Student: How does a binder grip a site where greasy side chains on strands and a helix lie among acids and exposed backbone? The target is a DUF6894 domain-containing protein from Bradyrhizobium, and the binder is a nanobody.

Target sequence: MPLYFFRIRNGRYSGCADQASEFADRDLAWKEMTNVCADMAAGIARKLQENSEWNMELLDEAKEPVFRIRITSETFE

Starting nanobody: QLQLVESGGGLVQAGGSMRLSCAASRNIRTLEMGWHRQAPGKQRELVAKIFYAAINYADSVKGRFTISRDNTKNTVYLQMNSLKVEDTAVYYCAAYDYLDFPEYWGQGTQVTVSS

Tutor: It has to cover the nonpolar surface without stranding polar groups away from water or a partner. All the structures and binding outcomes here come from a model's predictions and are not measurements. Numbering runs sequentially along each chain, with no antibody scheme, and residues are the binder's unless I call them the target's.

Student: What does E32→T/A54→S/Y98→R do to the starting design?

Tutor: It is predicted to weaken binding greatly. At the start, A54 in CDR2 rests on target F6, Y98 in CDR3 lies against target I8, and E32 in CDR1 has no steady partner. The mutant cannot be placed reliably, so it is only an inference that serine and arginine suit those nonpolar neighbours poorly.

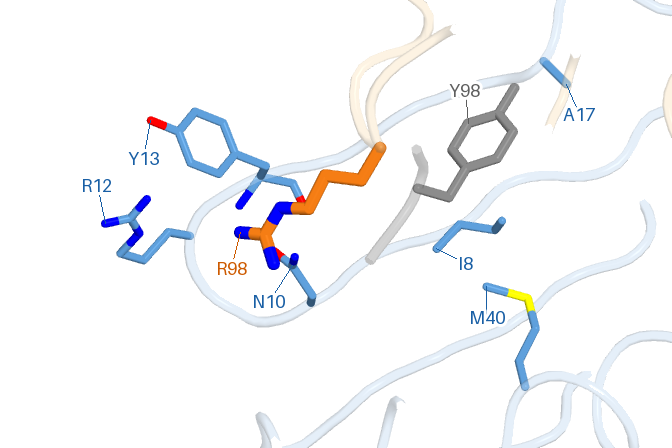
Y98→R is laid onto the starting pose near target I8, Y13 and M40, with the old side chain gray, the new one orange and target residues blue. Throughout, dashed lines are the polar contacts of just the one model drawn; the text counts only contacts that most of the models share.

Student: And E32→Q/A53→Y?

Tutor: This pair is predicted to weaken binding. A53 in CDR2 sits against target F23 and E32, and its backbone hydrogen-bonds to that glutamate. A rigid ring may fit badly there, but the mutant's pose is uncertain and the glutamine could also matter.

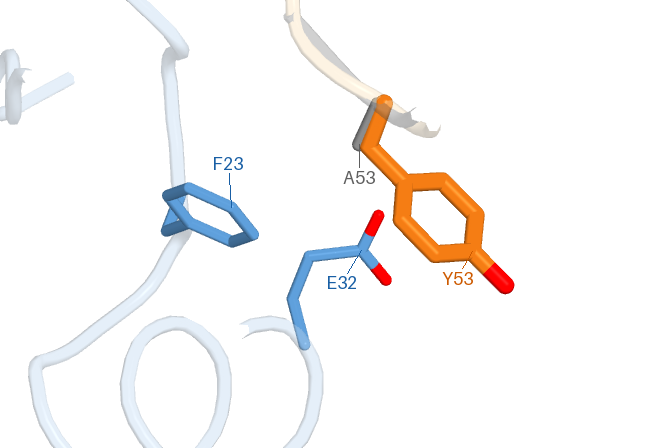
A53→Y is overlaid on the starting pose beside target F23 and E32.

Student: What about K49→L/A54→N, both in CDR2?

Tutor: Binding is predicted to weaken, so the start remains the running best. K49 only grazes target D18, while A54 touches target F6. An amide may be a poor neighbour for that ring, though there is no dependable pose to show it.

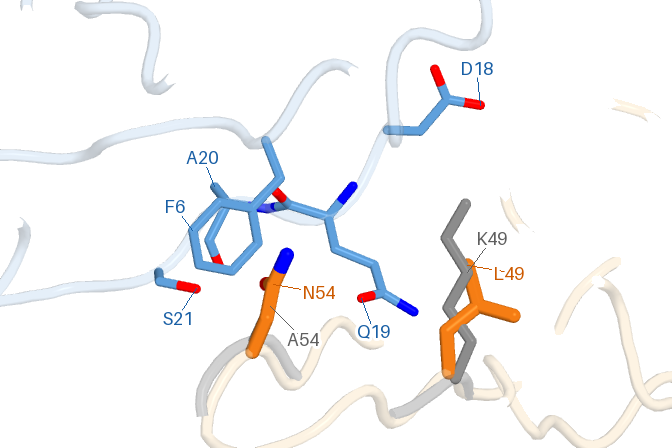
A54→N and K49→L are laid onto the starting pose near target F6, D18 and Q19.

Student: How does R29→K/A54→F fare?

Tutor: It is predicted to strengthen binding and becomes the running best. In CDR1, lysine keeps the salt bridge that arginine makes to target D39. Where alanine reaches only target F6, phenylalanine also meets target S21, F23, E32 and L58, and elsewhere L99 picks up target W54. Filling a largely hydrophobic hollow is the likely benefit, although neither replacement is tested alone.

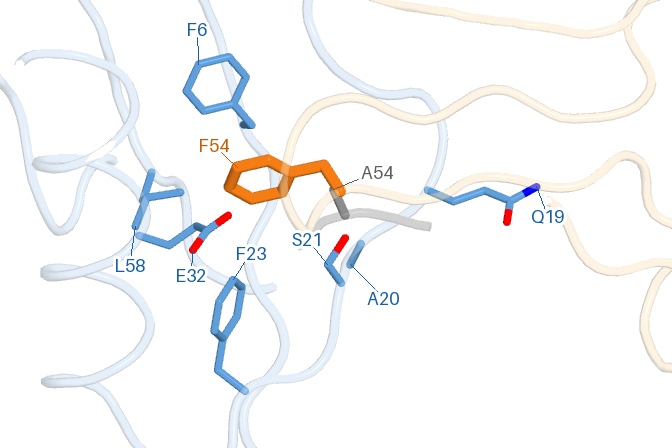
A54→F is shown among target F6, S21, F23, E32 and L58.

Student: What happens with Y57→R/Y98→F?

Tutor: Predicted binding is about the same, and neither replacement is kept. Position 57 in CDR2 hydrogen-bonds to target Q19 through its backbone, which arginine does too. F98 keeps the tyrosine's contacts with target I8 and Y13 and adds target G15, suggesting that the hydroxyl is dispensable.

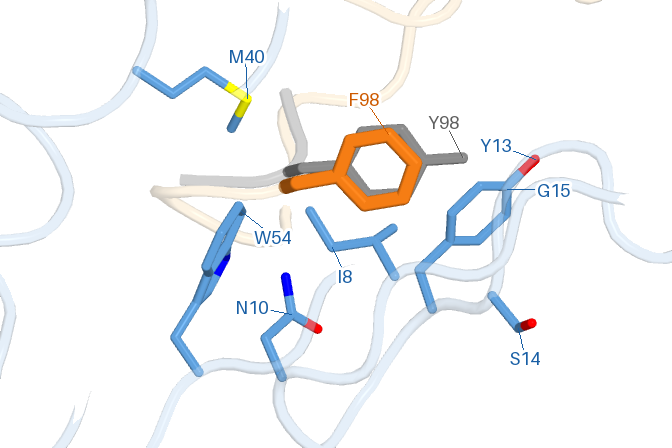
Y98→F is shown with target I8, Y13 and G15.

Student: And F54→M/N56→Y?

Tutor: These leave predicted binding essentially level, so the running best stands. Methionine retains target F6 and S21 but gives up the ring's other contacts. Y56 still leans on target Q19, without the asparagine's hydrogen bond to its backbone. A flexible hydrophobe may be enough at 54, or the tyrosine may make up a loss.

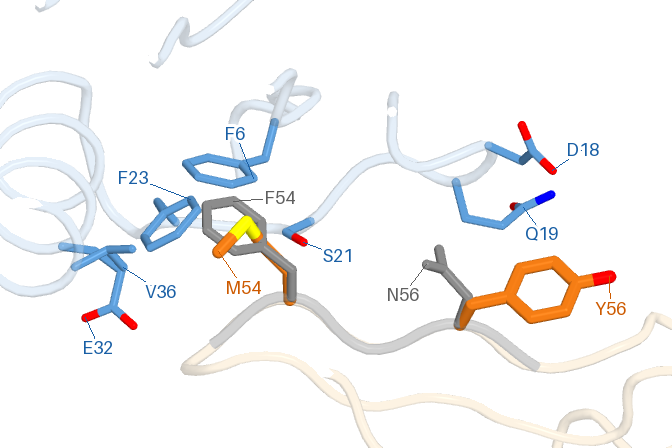
F54→M and N56→Y appear beside target F6, Q19, S21 and F23.

Student: What comes of T30→D/Y57→F/Y98→R?

Tutor: The mutant is predicted to weaken binding and is dropped. Its pose is unreliable, so only the old contacts offer clues. T30 in CDR1 touches target D39 and M40, where an aspartate could meet charge repulsion. Arginine at 98 puts a charge in place of a ring that lies on target I8 and Y13. Either could contribute.

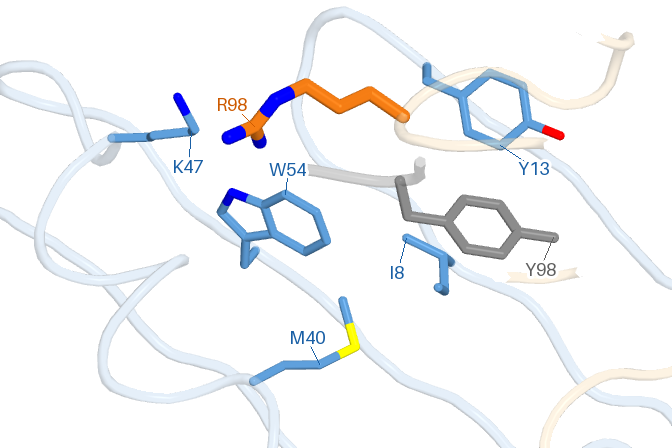
Y98→R is overlaid on the earlier pose near target I8, Y13 and M40.

Student: What about A53→R/Y96→F/P102→K?

Tutor: Together they are predicted to strengthen binding, and all three enter the running best. The contacts do not readily explain why. R53 keeps alanine's contacts with target F23 and E32, including the backbone hydrogen bond. In CDR3, F96 loses the tyrosine's contact with target Y13, and 102 has no steady partner before or after. Y98 gains target G15 and F101 gains target S14, while D100 loses its salt bridge to target K47. Extra positive charge may suit the site's acids, or the loop may settle differently.

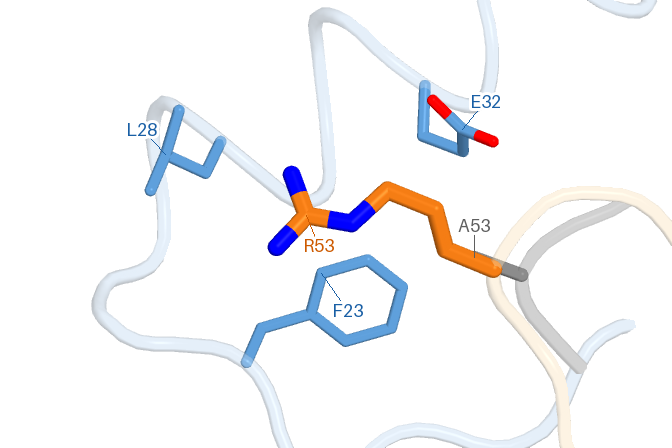
A53→R is shown beside target F23, L28 and E32.

Student: How does F51→L/I55→S compare?

Tutor: It is predicted to weaken binding sharply. In CDR2, F51 spans target F6 on a strand and V36 on the helix, whereas leucine reaches only the former. S55 merely brushes the target strand, losing isoleucine's backbone hydrogen bond to target S21. N56 also loses its bond to target Q19, and L99 leaves target M40. The smaller side chains may loosen the loop's seating, but their effects cannot be separated.

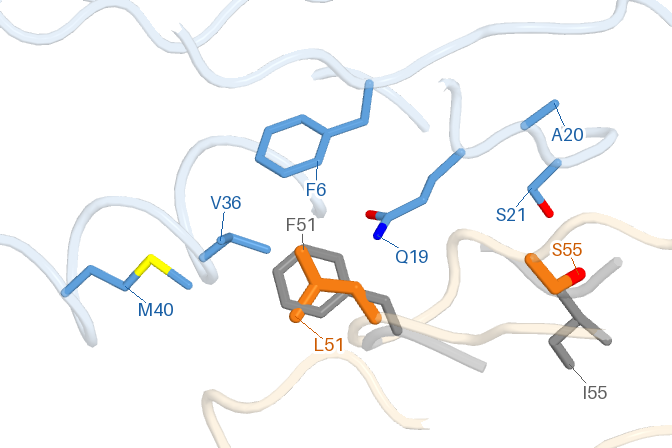
F51→L and I55→S are shown with target F6, S21 and V36.

Student: And R53→A/F54→L?

Tutor: Little change in binding is predicted, so R53 and F54 stay. Alanine still touches target F23 and E32, with backbone hydrogen bonds to target S21 and E32. Leucine keeps target F6 and S21, trading target F23 and L58 for Q19 and A20. Another hydrophobe thus seems acceptable at 54, and we should be wary of crediting R53 alone for the earlier gain.

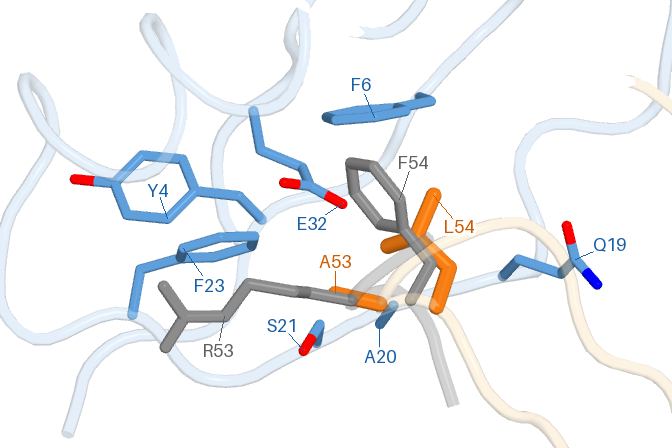
F54→L and R53→A appear among target F6, S21, F23 and E32.

Student: What does K29→P/F54→S/F101→L do?

Tutor: This combination is predicted to weaken binding. Proline gives up the salt bridge to target D39. Serine exchanges the ring's hydrophobic packing for a hydrogen bond to the backbone of target Q19. In CDR3, L101 holds target Y13 but loses target S14 and W54. Each replacement sheds contacts, so the cost may be shared.

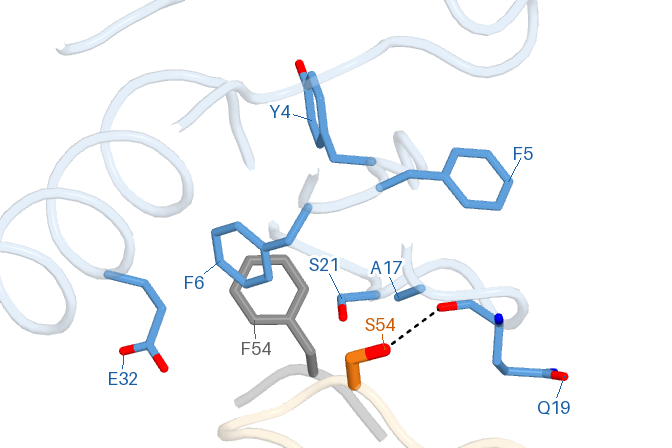
F54→S is shown near target F6, Q19 and S21.

Student: And F101→Y by itself?

Tutor: Predicted binding hardly moves, and F101 is retained. Tyrosine keeps target Y13 while losing target S14 and W54, and Y98 loses target G15. Those contacts therefore seem to be worth little, which points toward positions 29 and 54 in the previous mutant.

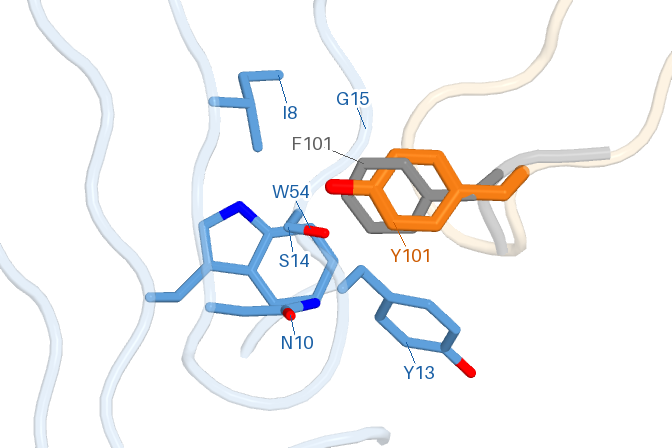
F101→Y is shown with target Y13, S14 and W54.

Student: What about Y52→I/F54→H?

Tutor: Binding is predicted to weaken greatly. Y52 in CDR2 lies along target E32, V36 and D39 and hydrogen-bonds to the aspartate, while isoleucine keeps only the valine. H54 touches target F6 and hydrogen-bonds to target S21, but loses target F23 and L58. The backbone bonds from R53 and I55 go too. Plausibly the chemistry is mismatched twice, with a hydrocarbon beside acids and a polar ring in a greasy hollow.

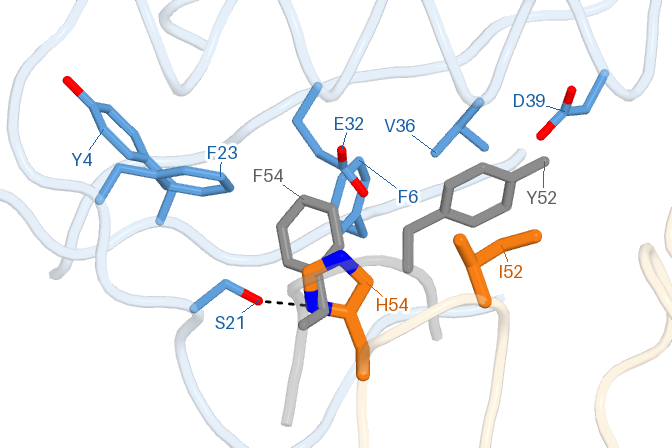
F54→H and Y52→I appear with target F6, S21, V36 and D39.

Student: How does Y52→A/Y98→W/F101→P turn out?

Tutor: It is predicted to weaken binding. Alanine scarcely reaches the target helix and cannot replace the hydrogen bond to target D39. W98 keeps target I8 and G15 and swaps target F6 for Y13, while P101 retains only target Y13. Lost helix contact is a reasonable suspect, though proline could also strain CDR3.

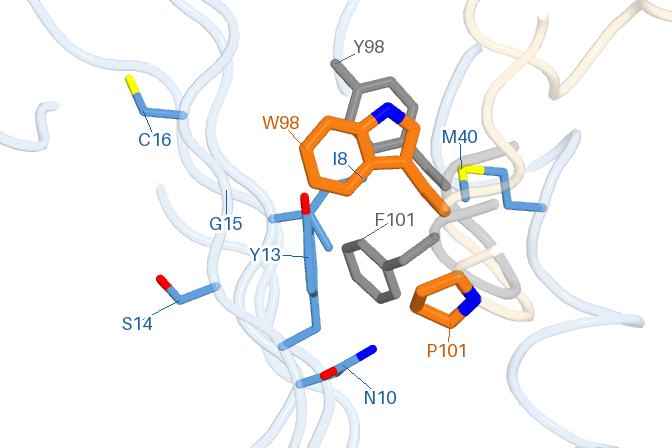
Y98→W and F101→P are shown near target I8, Y13 and G15.

Student: And F51→I/Y98→W/D100→N?

Tutor: These are predicted to weaken binding by a wide margin. Isoleucine at 51 keeps target F6 but loses target V36, as leucine does. W98 loses target F6, and N100 forms a hydrogen bond to target K47, which the aspartate only skims. Suspicion falls on losing the ring at 51, although that change is not isolated.

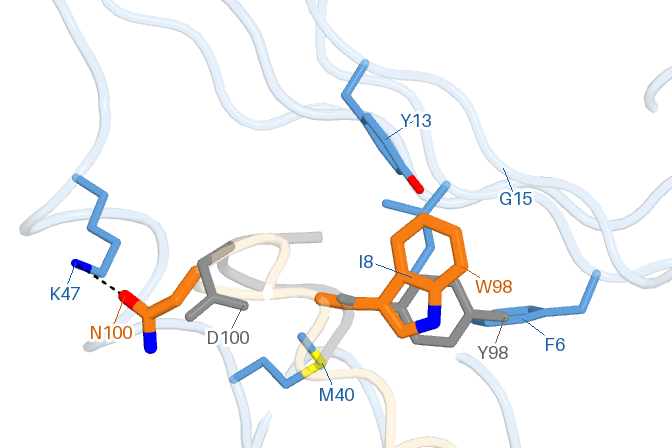
Y98→W and D100→N are shown with target I8, G15 and K47.

Student: What does Y52→R do alone?

Tutor: It is predicted to strengthen binding and joins the running best. Arginine preserves the packing on target V36 and replaces tyrosine's hydrogen bond with salt bridges to target E32 and D39. Its long stem and charged tip seem well matched to a valine flanked by acids. Nearby, binder E32 and K49 gain contact with target Q19, while R53, I55 and N56 lose their earlier backbone-related hydrogen bonds. Here the credit does belong to a single replacement.

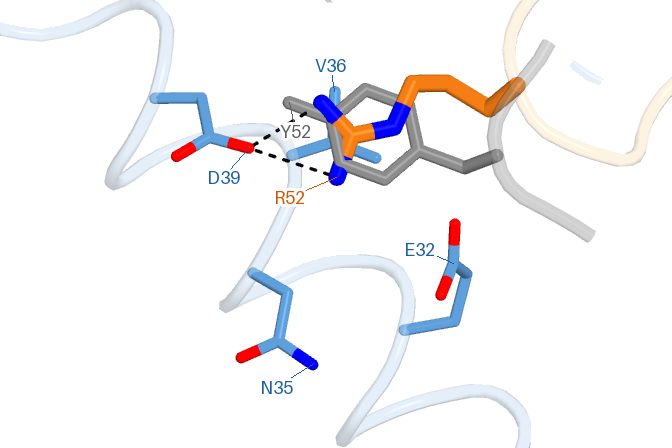
Y52→R is shown beside target E32, N35, V36 and D39.

Student: What about F51→W/F54→Y/I55→L?

Tutor: The mutant is predicted to weaken binding severely. W51 keeps target F6 and V36 and adds target I8. Y54 hydrogen-bonds to target E32 but loses target Q19, A20, F23 and L58, and L55 loses the backbone pairing with target A20. New salt bridges from R53 to target E32 and from D97 to target K47 do not rescue it. Perhaps the larger rings push CDR2 off the strand.

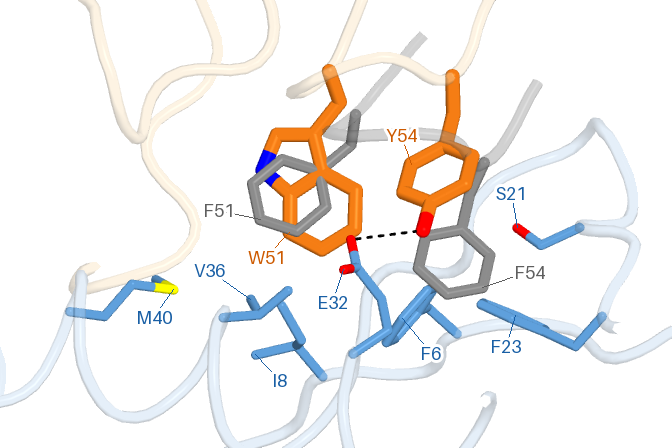
F54→Y and F51→W appear among target F6, I8, F23, E32 and V36.

Student: Which design comes out best overall?

Tutor: The one carrying R29→K/Y52→R/A53→R/A54→F/Y96→F/P102→K. It is predicted to bind far more strongly than the start, with moderate confidence in the modelled interface.

Its sequence: QLQLVESGGGLVQAGGSMRLSCAASRNIKTLEMGWHRQAPGKQRELVAKIFRRFINYADSVKGRFTISRDNTKNTVYLQMNSLKVEDTAVYYCAAFDYLDFKEYWGQGTQVTVSS

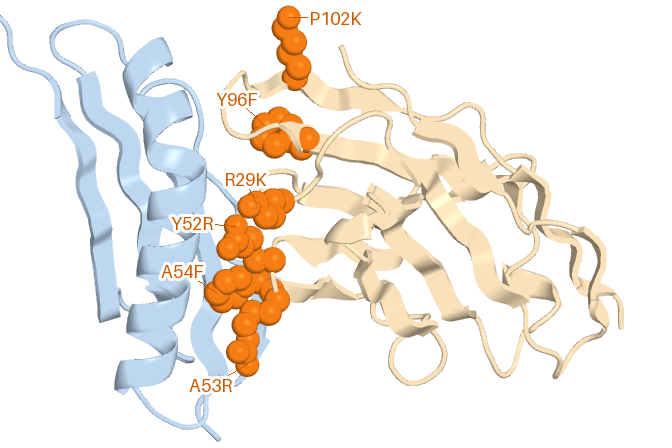
The whole final complex shows the target in pale blue and the binder in pale orange, with side chains that differ from the start as orange spheres.

Student: So what does this target want from a binder?

Tutor: The predictions favor a hydrophobic centre with positive charge facing the helix acids. CDR2 carries much of it: F51 spans target F6 and V36, F54 fills the hollow by target F6, F23 and L58, and the backbone of I55 pairs with the target strand. Leucine or methionine appears tolerable at 54. Arginine at 52, bridging target E32 and D39, has the cleanest support, and either lysine or arginine at 29 also pairs with target D39.

In CDR3, they favor tyrosine or phenylalanine at 98 against target I8 and at 101 against target Y13. L99 covers target M40, G43, I44 and K47, though it is never varied.

They disfavor polar side chains at 54, replacing F51 or I55, alanine or isoleucine at 52, and arginine or tryptophan at 98. Those warnings all come from mutants with several replacements, so each is a pattern and not an isolated effect.